Engineer: The target is an RNA polymerase sigma-70 region 2 domain-containing protein from Exiguobacterium: MYSDTDLLHQIKRRDPVALERLYDRYEKTLFLLFRRTQVDEALIHSAMTELFRTVWEQPARYPNFQGFILHTLRQLSNKREATPTR

The starting antibody Fv is: VH: EVQLVESGGGLVQPGGSLRLSCAASGFTFSDHDMNWVRQAPGKGLEWVGEISREFSGYTTHYAESVKGRFTISRDDSKNSLYLQMNSLKTEDTAVYYCARLIVILTDDDFRDEGFDPWGQGTTVTVSS VL: DIVMTQTPLSLSVTPGQPASISCKSSQSVPEFLGKSFLNWVLQKPGQSPQRLIYEASTRASGVPDRFSGSGSGTDFTLKISRVEAEDVGVYYCMQIGLPPTFGQGTKLEIK

Modelled complex:
Amino acid sequence: MYSDTDLLHQIKRRDPVALERLYDRYEKTLFLLFRRTQVDEALIHSAMTELFRTVWEQPARYPNFQGFILHTLRQLSNKREATPTR
Amino acid sequence: EVQLVESGGGLVQPGGSLRLSCAASGFTFSDHDMNWVRQAPGKGLEWVGEISREFSGYTTHYAESVKGRFTISRDDSKNSLYLQMNSLKTEDTAVYYCARLIVILTDDDFRDEGFDPWGQGTTVTVSS
Amino acid sequence: DIVMTQTPLSLSVTPGQPASISCKSSQSVPEFLGKSFLNWVLQKPGQSPQRLIYEASTRASGVPDRFSGSGSGTDFTLKISRVEAEDVGVYYCMQIGLPPTFGQGTKLEIK
């Protein structure tokens, strides 16, 4: 079983299976965690998409996966519920 | 001293309505999500619902058992949380507690310290 | 919803003896930086609930060090190293996901 650090290392080497493994590992857990700072499910899903896009595009932006999570928690805690405009 | 005090409980017939209040003091009320939890006689604790803080838009979420019948609101200018209960059933008989959720987010950490404090509770009896 | 299952549901202890309460969740309790968002709550007779332990193992302010919590993932334990008369009441584990859910409670009595 690969650690988060191992998966991030594999992602740095452009292995898309490692990204899929990381997503599968964390999808349910992250949704529950992000609900602690945001109740709008659409904003949570958008934030999760952005989190994993950043992991793929900038896997060295933080020293570990927890850094990506903490950034996302900060972004969600500062956002209001999305209001339909159209 | 951080304190929560519930009021408004009483005896009501099935199908009736009742409004509970929770007065907060000793902390910045508008910065916290607030929760209602109930306890039926001789039973365990059951979460009823939540209302988010002002920054998060005062959004609400309810347990399925009360959805459509109960409404949570707050008035930050009065440091007060409310529970409007409509279409009451005998199974709604319980002590109702309000509770403050403590979530701490810093540059380096995220902590979820749960409900603290809890109020003293107010008793709702739904009986014919 | 995450179902929390406590064992035992009732416990009678001679003063000075240890006690142990198990809490198992139907799925992993959310965590961050190795801290599981699992609480233990004590309700003493005739009183409202009070926070005892948060983040699985951190004692709330004023809680004696004879109380300790441990566990991660789906398995959590509350231990009291030496039970005292003031420890009587009902102990609940609680996870702070959405919705928050409680175990059934464990009633602690003095034998």

Analyst: All structures and effects on binding here are computed predictions, not measurements.

Engineer: Numbering runs sequentially along each chain, with H: for heavy, L: for light and no prefix for the target. The first mutant changes H:serine 52 to glycine and L:isoleucine 96 to aspartate. The serine has no steady target contact, while the isoleucine rests against Arg36 and hydrogen-bonds to it through the backbone. Does predicted binding improve over the start?

Analyst: Yes, greatly, and this becomes the baseline. L:Asp96 keeps the backbone bond and adds a salt bridge to Arg36, while H:Gly52 makes no steady contact. L:Leu33 also gains Leu70, and L:Phe37 gains Leu32. The charge pairing may help, but neither swap can take sole credit.

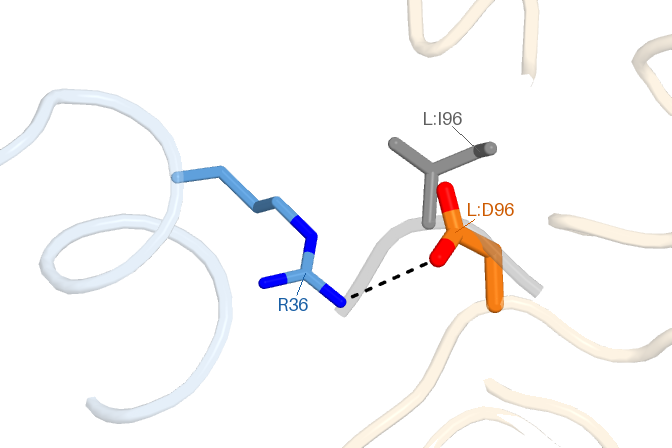
L:isoleucine 96 to aspartate beside Arg36, with the old side chain gray, the new one orange and the target blue. Here and below, any dashes link polar atoms that lie close in one sampled model; the discussion ignores those that don't recur across predictions.

Engineer: H:Asp33 lies against Gln38. Does H:aspartate 33 to lysine improve binding?

Analyst: No, predicted binding is far worse, with no reliable placement on the target. Reversing the charge near Arg35 and Arg36 probably causes repulsion.

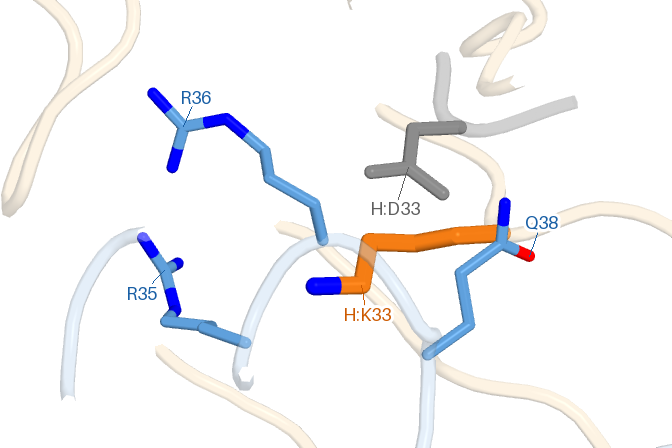
H:aspartate 33 to lysine, with Arg35, Arg36 and Gln38.

Engineer: H:Phe55 touches Arg80, and L:Leu33 touches Gln66 and Leu70. If we introduce H:phenylalanine 55 to tyrosine and L:leucine 33 to histidine, should we expect improvement?

Analyst: No, expect a decline. The tyrosine keeps Arg80 and adds Gln38, but the histidine holds only Gln66. Losing the hydrophobic contact with Leu70 is a plausible cost, though either swap could be responsible.

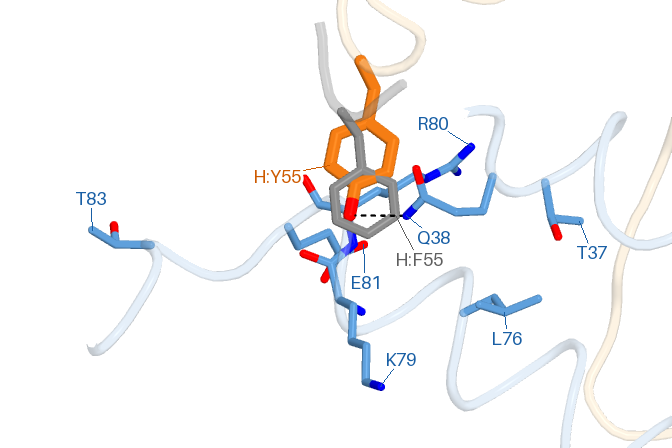
H:phenylalanine 55 to tyrosine, with target residues including Gln38 and Arg80.

Engineer: H:Asp107 bonds to Arg74 through its backbone, and L:Leu98 nestles against Phe31, Leu32 and Arg35. Is H:aspartate 107 to tyrosine with L:leucine 98 to glutamate harmful or helpful?

Analyst: Very harmful, by prediction. No dependable bound arrangement emerges, so there are no new contacts to read. Placing a charge against hydrophobic Phe31 and Leu32 may be costly, but the tyrosine could contribute too.

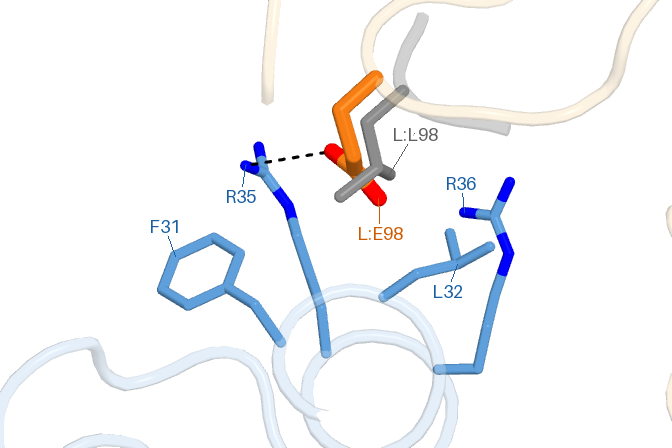
L:leucine 98 to glutamate, with Phe31, Leu32, Arg35 and Arg36.

Engineer: The backbone of L:Gly97 hydrogen-bonds to Arg36. Compared with the baseline, does L:glycine 97 to aspartate bind better?

Analyst: No, modelled binding declines sharply, and the binder's position becomes uncertain. An acid near arginine looks attractive, but this spot may lack room for a side chain or need glycine's backbone flexibility.

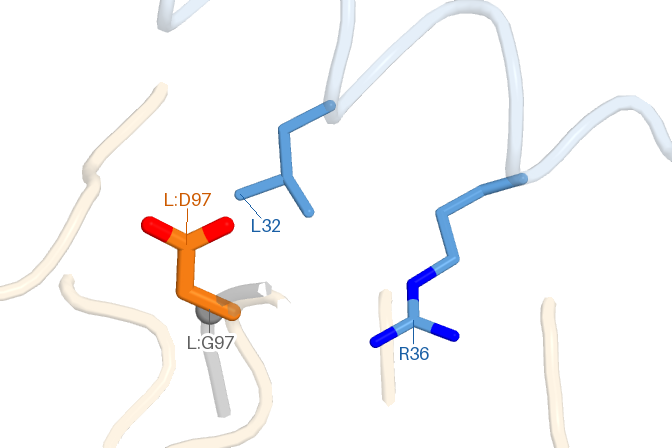
L:glycine 97 to aspartate, with Leu32 and Arg36.

Engineer: H:Leu105 leans on Leu73. Does H:leucine 105 to asparagine improve binding?

Analyst: No, it makes predicted binding much worse. The asparagine hydrogen-bonds to Ser77 but gives up Leu73. The two side chains are similar in size, which suggests that a polar bond cannot replace hydrophobic packing here.

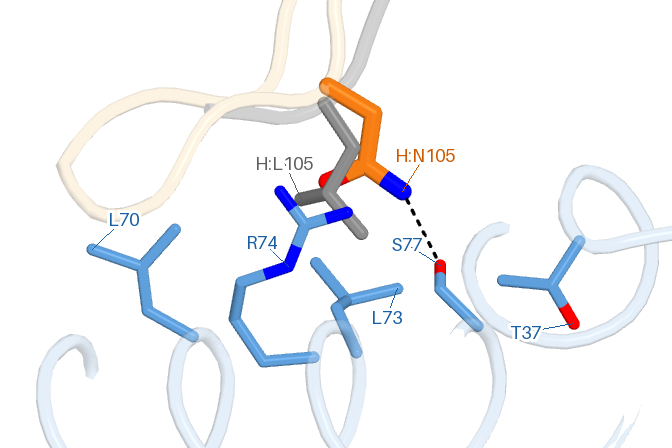
H:leucine 105 to asparagine, with Thr37, Leu70, Leu73, Arg74 and Ser77.

Engineer: H:Asp33 touches Gln38, and L:Asp96 has its salt bridge and backbone bond to Arg36. With H:aspartate 33 to glutamate and L:aspartate 96 to leucine, should we expect improvement?

Analyst: Yes, improvement is expected, and both swaps join the baseline. The leucine keeps the backbone bond and lies against Arg36, so the salt bridge at L:96 appears dispensable. The glutamate only grazes Arg36, Gln38 and Val39. A close approach between positively charged H:Arg53 and Arg80 also disappears, which may help, but the contacts do not settle which swap matters.

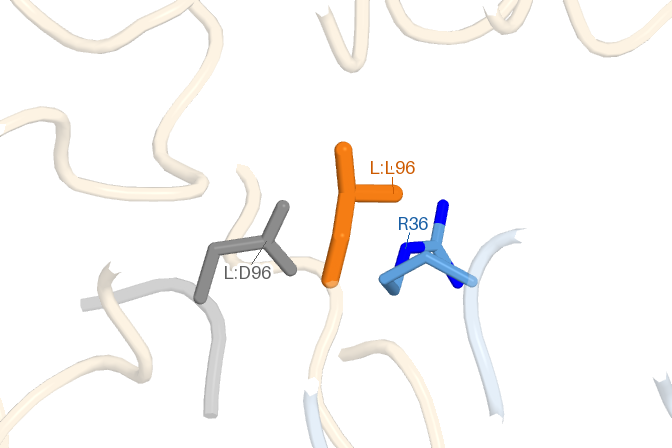
L:aspartate 96 to leucine beside Arg36.

Engineer: H:Phe55 now sits against Leu76, Ser77 and Asn78. Is H:phenylalanine 55 to serine harmful or helpful?

Analyst: Helpful in the prediction, so it is carried forward. The binder shifts, and the serine hydrogen-bonds to the backbone of Gln38, pairs backbone to backbone with Asp40 and touches Arg80. A small polar residue probably lets this part of CDR-H2 fit against the target's loop, even though H:Arg53 comes near Arg80 again.

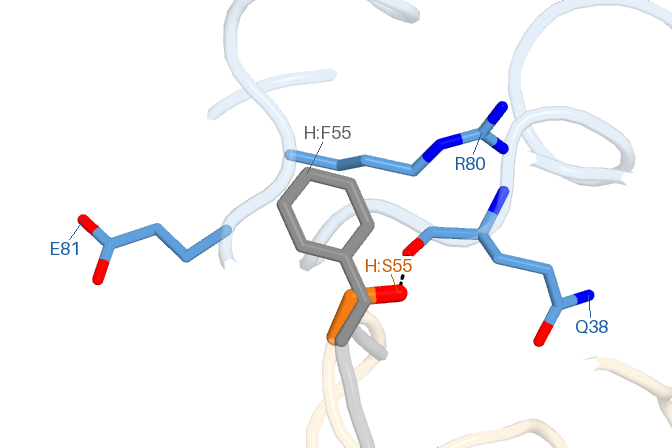
H:phenylalanine 55 to serine, with Gln38, Arg80 and Glu81, and the earlier binder overlaid on the mutant's pose.

Engineer: In this baseline, H:Glu33 forms a salt bridge with Arg36 and a hydrogen bond with Gln38. L:Leu98 still meets Phe31, Leu32 and Arg35. Does a mutant with H:glutamate 33 to threonine and L:leucine 98 to methionine bind better?

Analyst: No, computed binding falls steeply. The threonine keeps only Gln38, and the methionine only Arg35. The binder moves, gaining contacts that include a salt bridge from H:Asp31 to Arg80, but losing others at Arg74, Gln66 and Leu32. The gains apparently cannot offset the lost Arg36 bridge and hydrophobic packing.

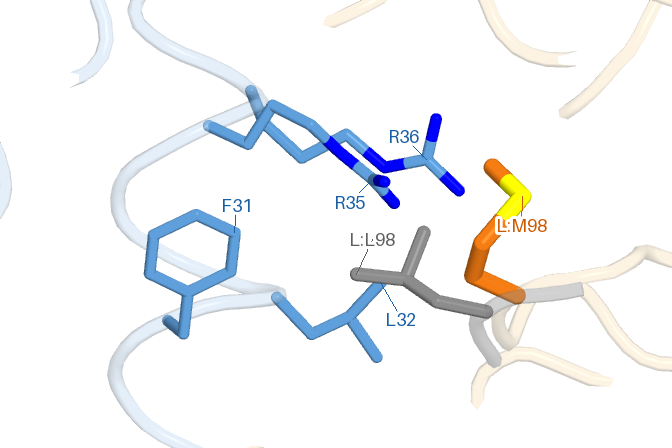
L:leucine 98 to methionine, with Phe31, Leu32, Arg35 and Arg36.

Engineer: H:Glu50 forms a salt bridge with Arg35, and L:Phe32 sits among the target's Leu33, Gln66, Ile69, Leu70 and Leu73. Does H:glutamate 50 to valine with L:phenylalanine 32 to isoleucine improve binding?

Analyst: No, the prediction is far worse and yields no trustworthy complex. Removing a charge pair and taking a broad ring out of a hydrophobic patch could each hurt, and this mutant cannot separate them.

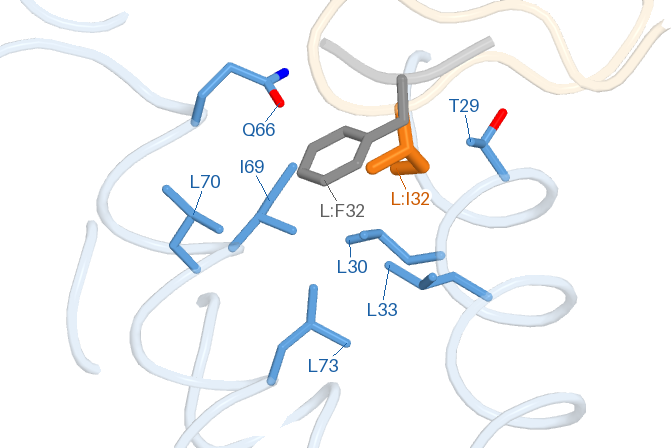
L:phenylalanine 32 to isoleucine, with target residues including Leu33, Ile69, Leu70 and Leu73.

Engineer: If we change only that partner of Arg35, H:glutamate 50 to tryptophan, should the binder improve?

Analyst: No, expect a large decline. The tryptophan rests on Arg35 but cannot balance its charge. Framework residue H:His61 loses its hydrogen bond and packing with Arg35, and L:Leu33 loses Leu70. The acid seems important, though the added bulk may also disturb its neighbours.

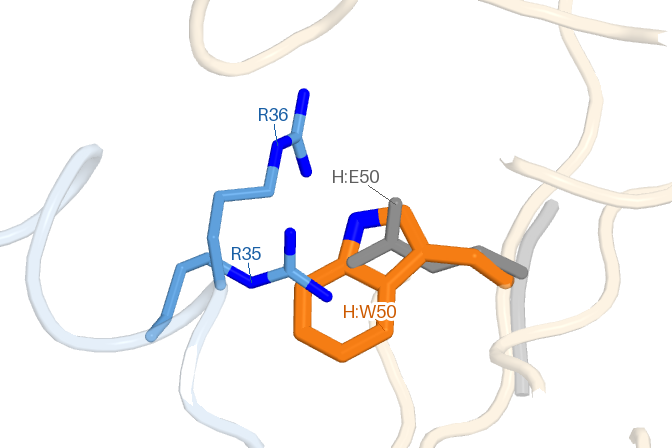
H:glutamate 50 to tryptophan, with Arg35 and Arg36.

Engineer: H:His32 has no lasting target contact, and H:Asp109 just brushes Leu70. Is H:histidine 32 to tryptophan with H:aspartate 109 to leucine harmful or helpful?

Analyst: It is predicted to be very harmful. Neither new side chain holds on to the target. H:Phe110 loses Leu73, while H:Leu105 gains Thr37. These contacts hardly explain so large a drop, and an indirect effect on loop shape is possible.

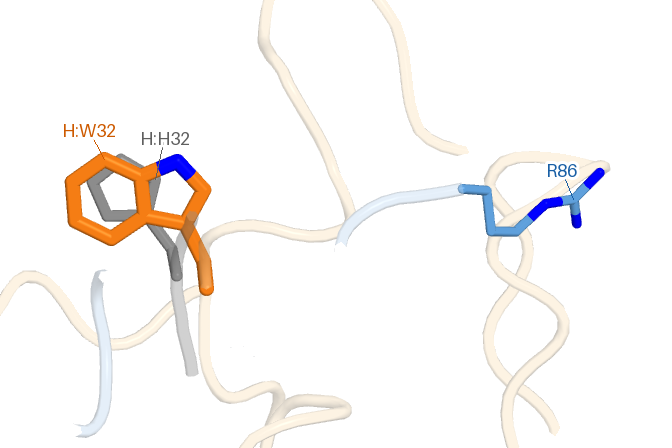
H:histidine 32 to tryptophan, with Arg86.

Engineer: H:Gly52 skims Gln38, and L:Leu98 covers Phe31, Leu32 and Arg35. Against the baseline, is binding better with H:glycine 52 to leucine and L:leucine 98 to methionine?

Analyst: No, modelled binding is far weaker, with no reliable fit. The leucine may crowd CDR-H2 near Gln38. Methionine at L:98 again accompanies a large decline, but again with a second swap that could be responsible.

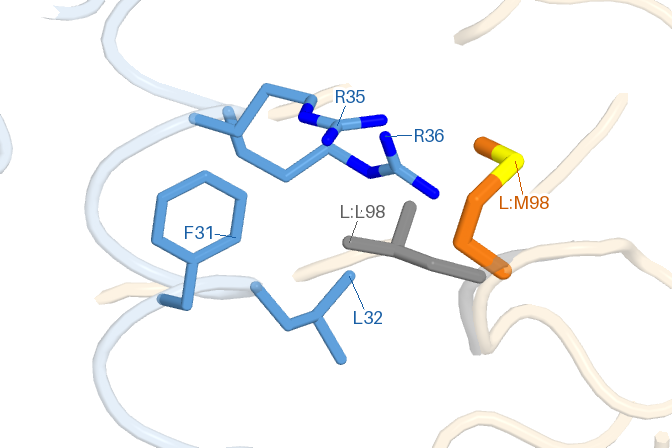
L:leucine 98 to methionine, with Phe31, Leu32, Arg35 and Arg36, and the mutant overlaid on the baseline's pose.

Engineer: Take H:Gly52 again, at the edge of Gln38, and H:Asp107, with its backbone bond to Arg74. Does H:glycine 52 to threonine with H:aspartate 107 to tryptophan improve binding?

Analyst: No, it makes computed binding far worse. The threonine finds no steady partner, the tryptophan keeps the backbone bond, and H:Ser56 gains Val39. The contacts leave the decline unexplained, though crowding at H:52 or losing a negative charge near Arg74 could matter.

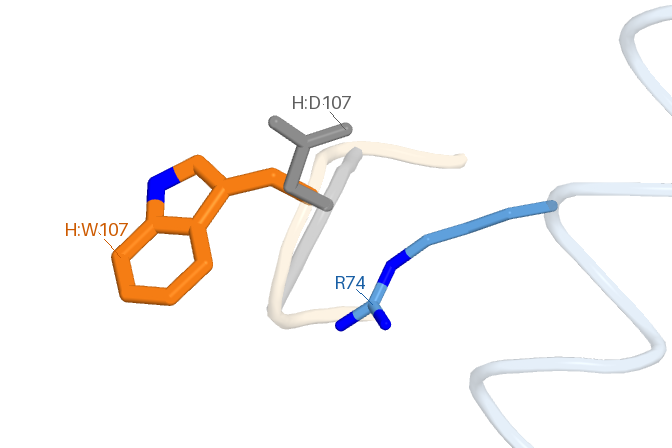
H:aspartate 107 to tryptophan beside Arg74.

Engineer: H:Leu101 lies along Arg36, and L:Leu98 contacts Phe31, Leu32 and Arg35. If we introduce H:leucine 101 to tyrosine and L:leucine 98 to threonine, should we expect a gain?

Analyst: No, expect a large decline. The tyrosine stays on Arg36 and adds a hydrogen bond, the threonine bonds to Arg35, and H:His61 bonds to Glu41. However, the packing at L:98 is gone, and L:Leu33 loses Leu70. Extra hydrogen bonds again seem a poor trade for hydrophobic contact.

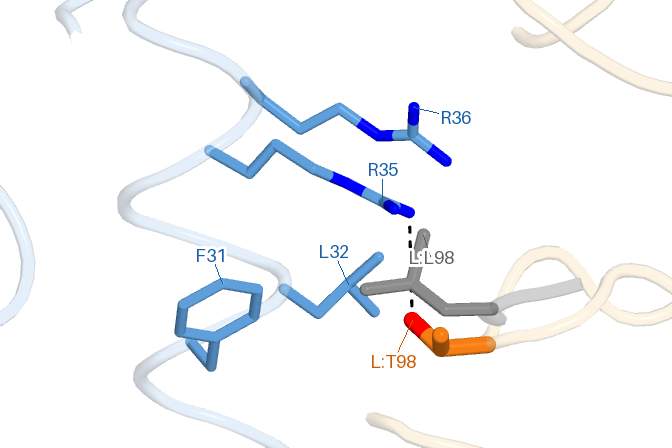
L:leucine 98 to threonine, with Phe31, Leu32, Arg35 and Arg36.

Engineer: H:Asp109 scarcely reaches Leu70, and L:Leu96 holds Arg36 through its backbone. Is H:aspartate 109 to methionine with L:leucine 96 to glutamine harmful or helpful?

Analyst: Strongly harmful, as modelled. The methionine has no stable contact, and the glutamine loses the backbone bond, only brushing Leu32 and Arg36. That loss may matter, although both mutants that replace H:Asp109 fare badly, so the aspartate could have an indirect role.

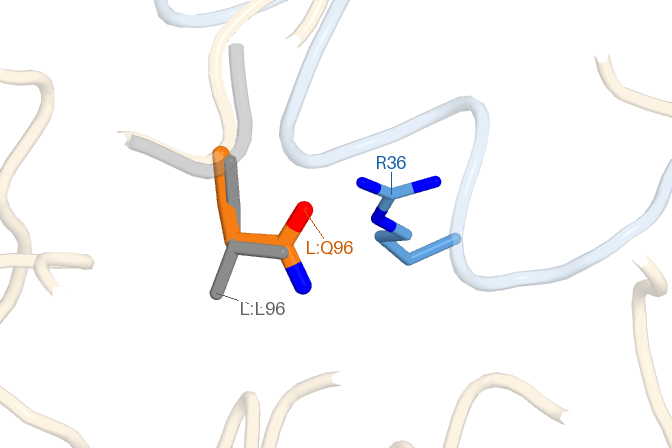
L:leucine 96 to glutamine beside Arg36.

Engineer: H:Gly52 has only its faint contact with Gln38. Does H:glycine 52 to isoleucine, on its own, bind better than the baseline?

Analyst: No, predicted binding declines. The isoleucine touches Val39, and H:Ser55 and H:Ser56 trade their hydrogen bonds with Gln38 for new ones with Asp40. H:Glu33 also loses its salt bridge to Arg36. Bulk here probably nudges the loop out of its preferred alignment.

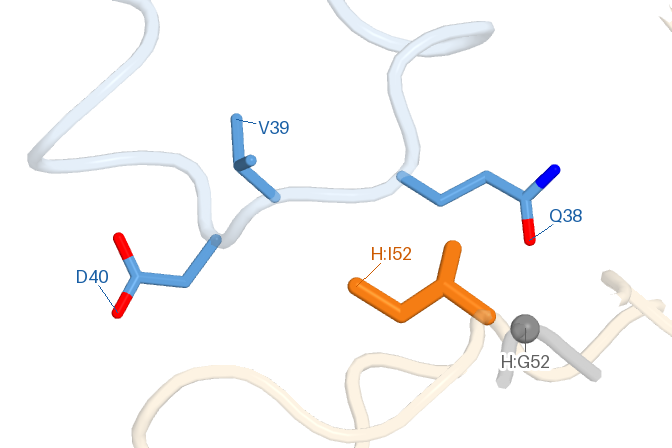
H:glycine 52 to isoleucine, with Gln38, Val39 and Asp40.

Engineer: Which design ranks best overall?

Analyst: The one that differs from the start by H:aspartate 33 to glutamate, H:serine 52 to glycine, H:phenylalanine 55 to serine and L:isoleucine 96 to leucine. It is predicted to bind far better than the start, and its interface is modelled with confidence.

Its sequence is: VH: EVQLVESGGGLVQPGGSLRLSCAASGFTFSDHEMNWVRQAPGKGLEWVGEIGRESSGYTTHYAESVKGRFTISRDDSKNSLYLQMNSLKTEDTAVYYCARLIVILTDDDFRDEGFDPWGQGTTVTVSS VL: DIVMTQTPLSLSVTPGQPASISCKSSQSVPEFLGKSFLNWVLQKPGQSPQRLIYEASTRASGVPDRFSGSGSGTDFTLKISRVEAEDVGVYYCMQLGLPPTFGQGTKLEIK

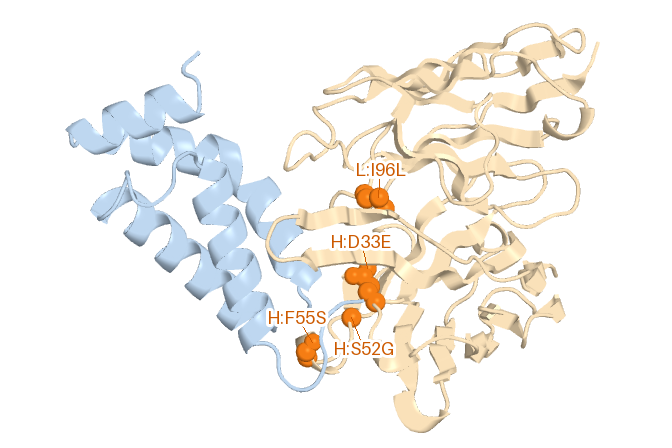
The whole final complex, with the target pale blue, the binder pale orange and side chains that differ from the start as orange spheres.

Engineer: What does this target want from a binder?

Analyst: The predictions favor acids at specific places around its two adjacent arginines: H:Glu50 for Arg35, and H:Glu33 and H:Asp112 for Arg36. At L:96 they favor keeping the backbone bond to Arg36, which leucine does without a charge.

They also favor hydrophobic side chains against the helices. L:Phe32, L:Leu33, L:Phe37, H:Leu105 and H:Phe110 together cover the target's Leu32, Leu33, Ile69, Leu70 and Leu73, while L:Leu98 meets Phe31 and Leu32. Of these, only H:Leu105 is tested by a lone swap. Beside the loop from Gln38 to Asp40, small residues fare best, with glycine at H:52 and serine at H:55.

The predictions argue against a positive charge at H:33, bulk at H:52, aspartate in place of L:Gly97, removing the acid at H:50, and giving up hydrophobic packing for extra hydrogen bonds.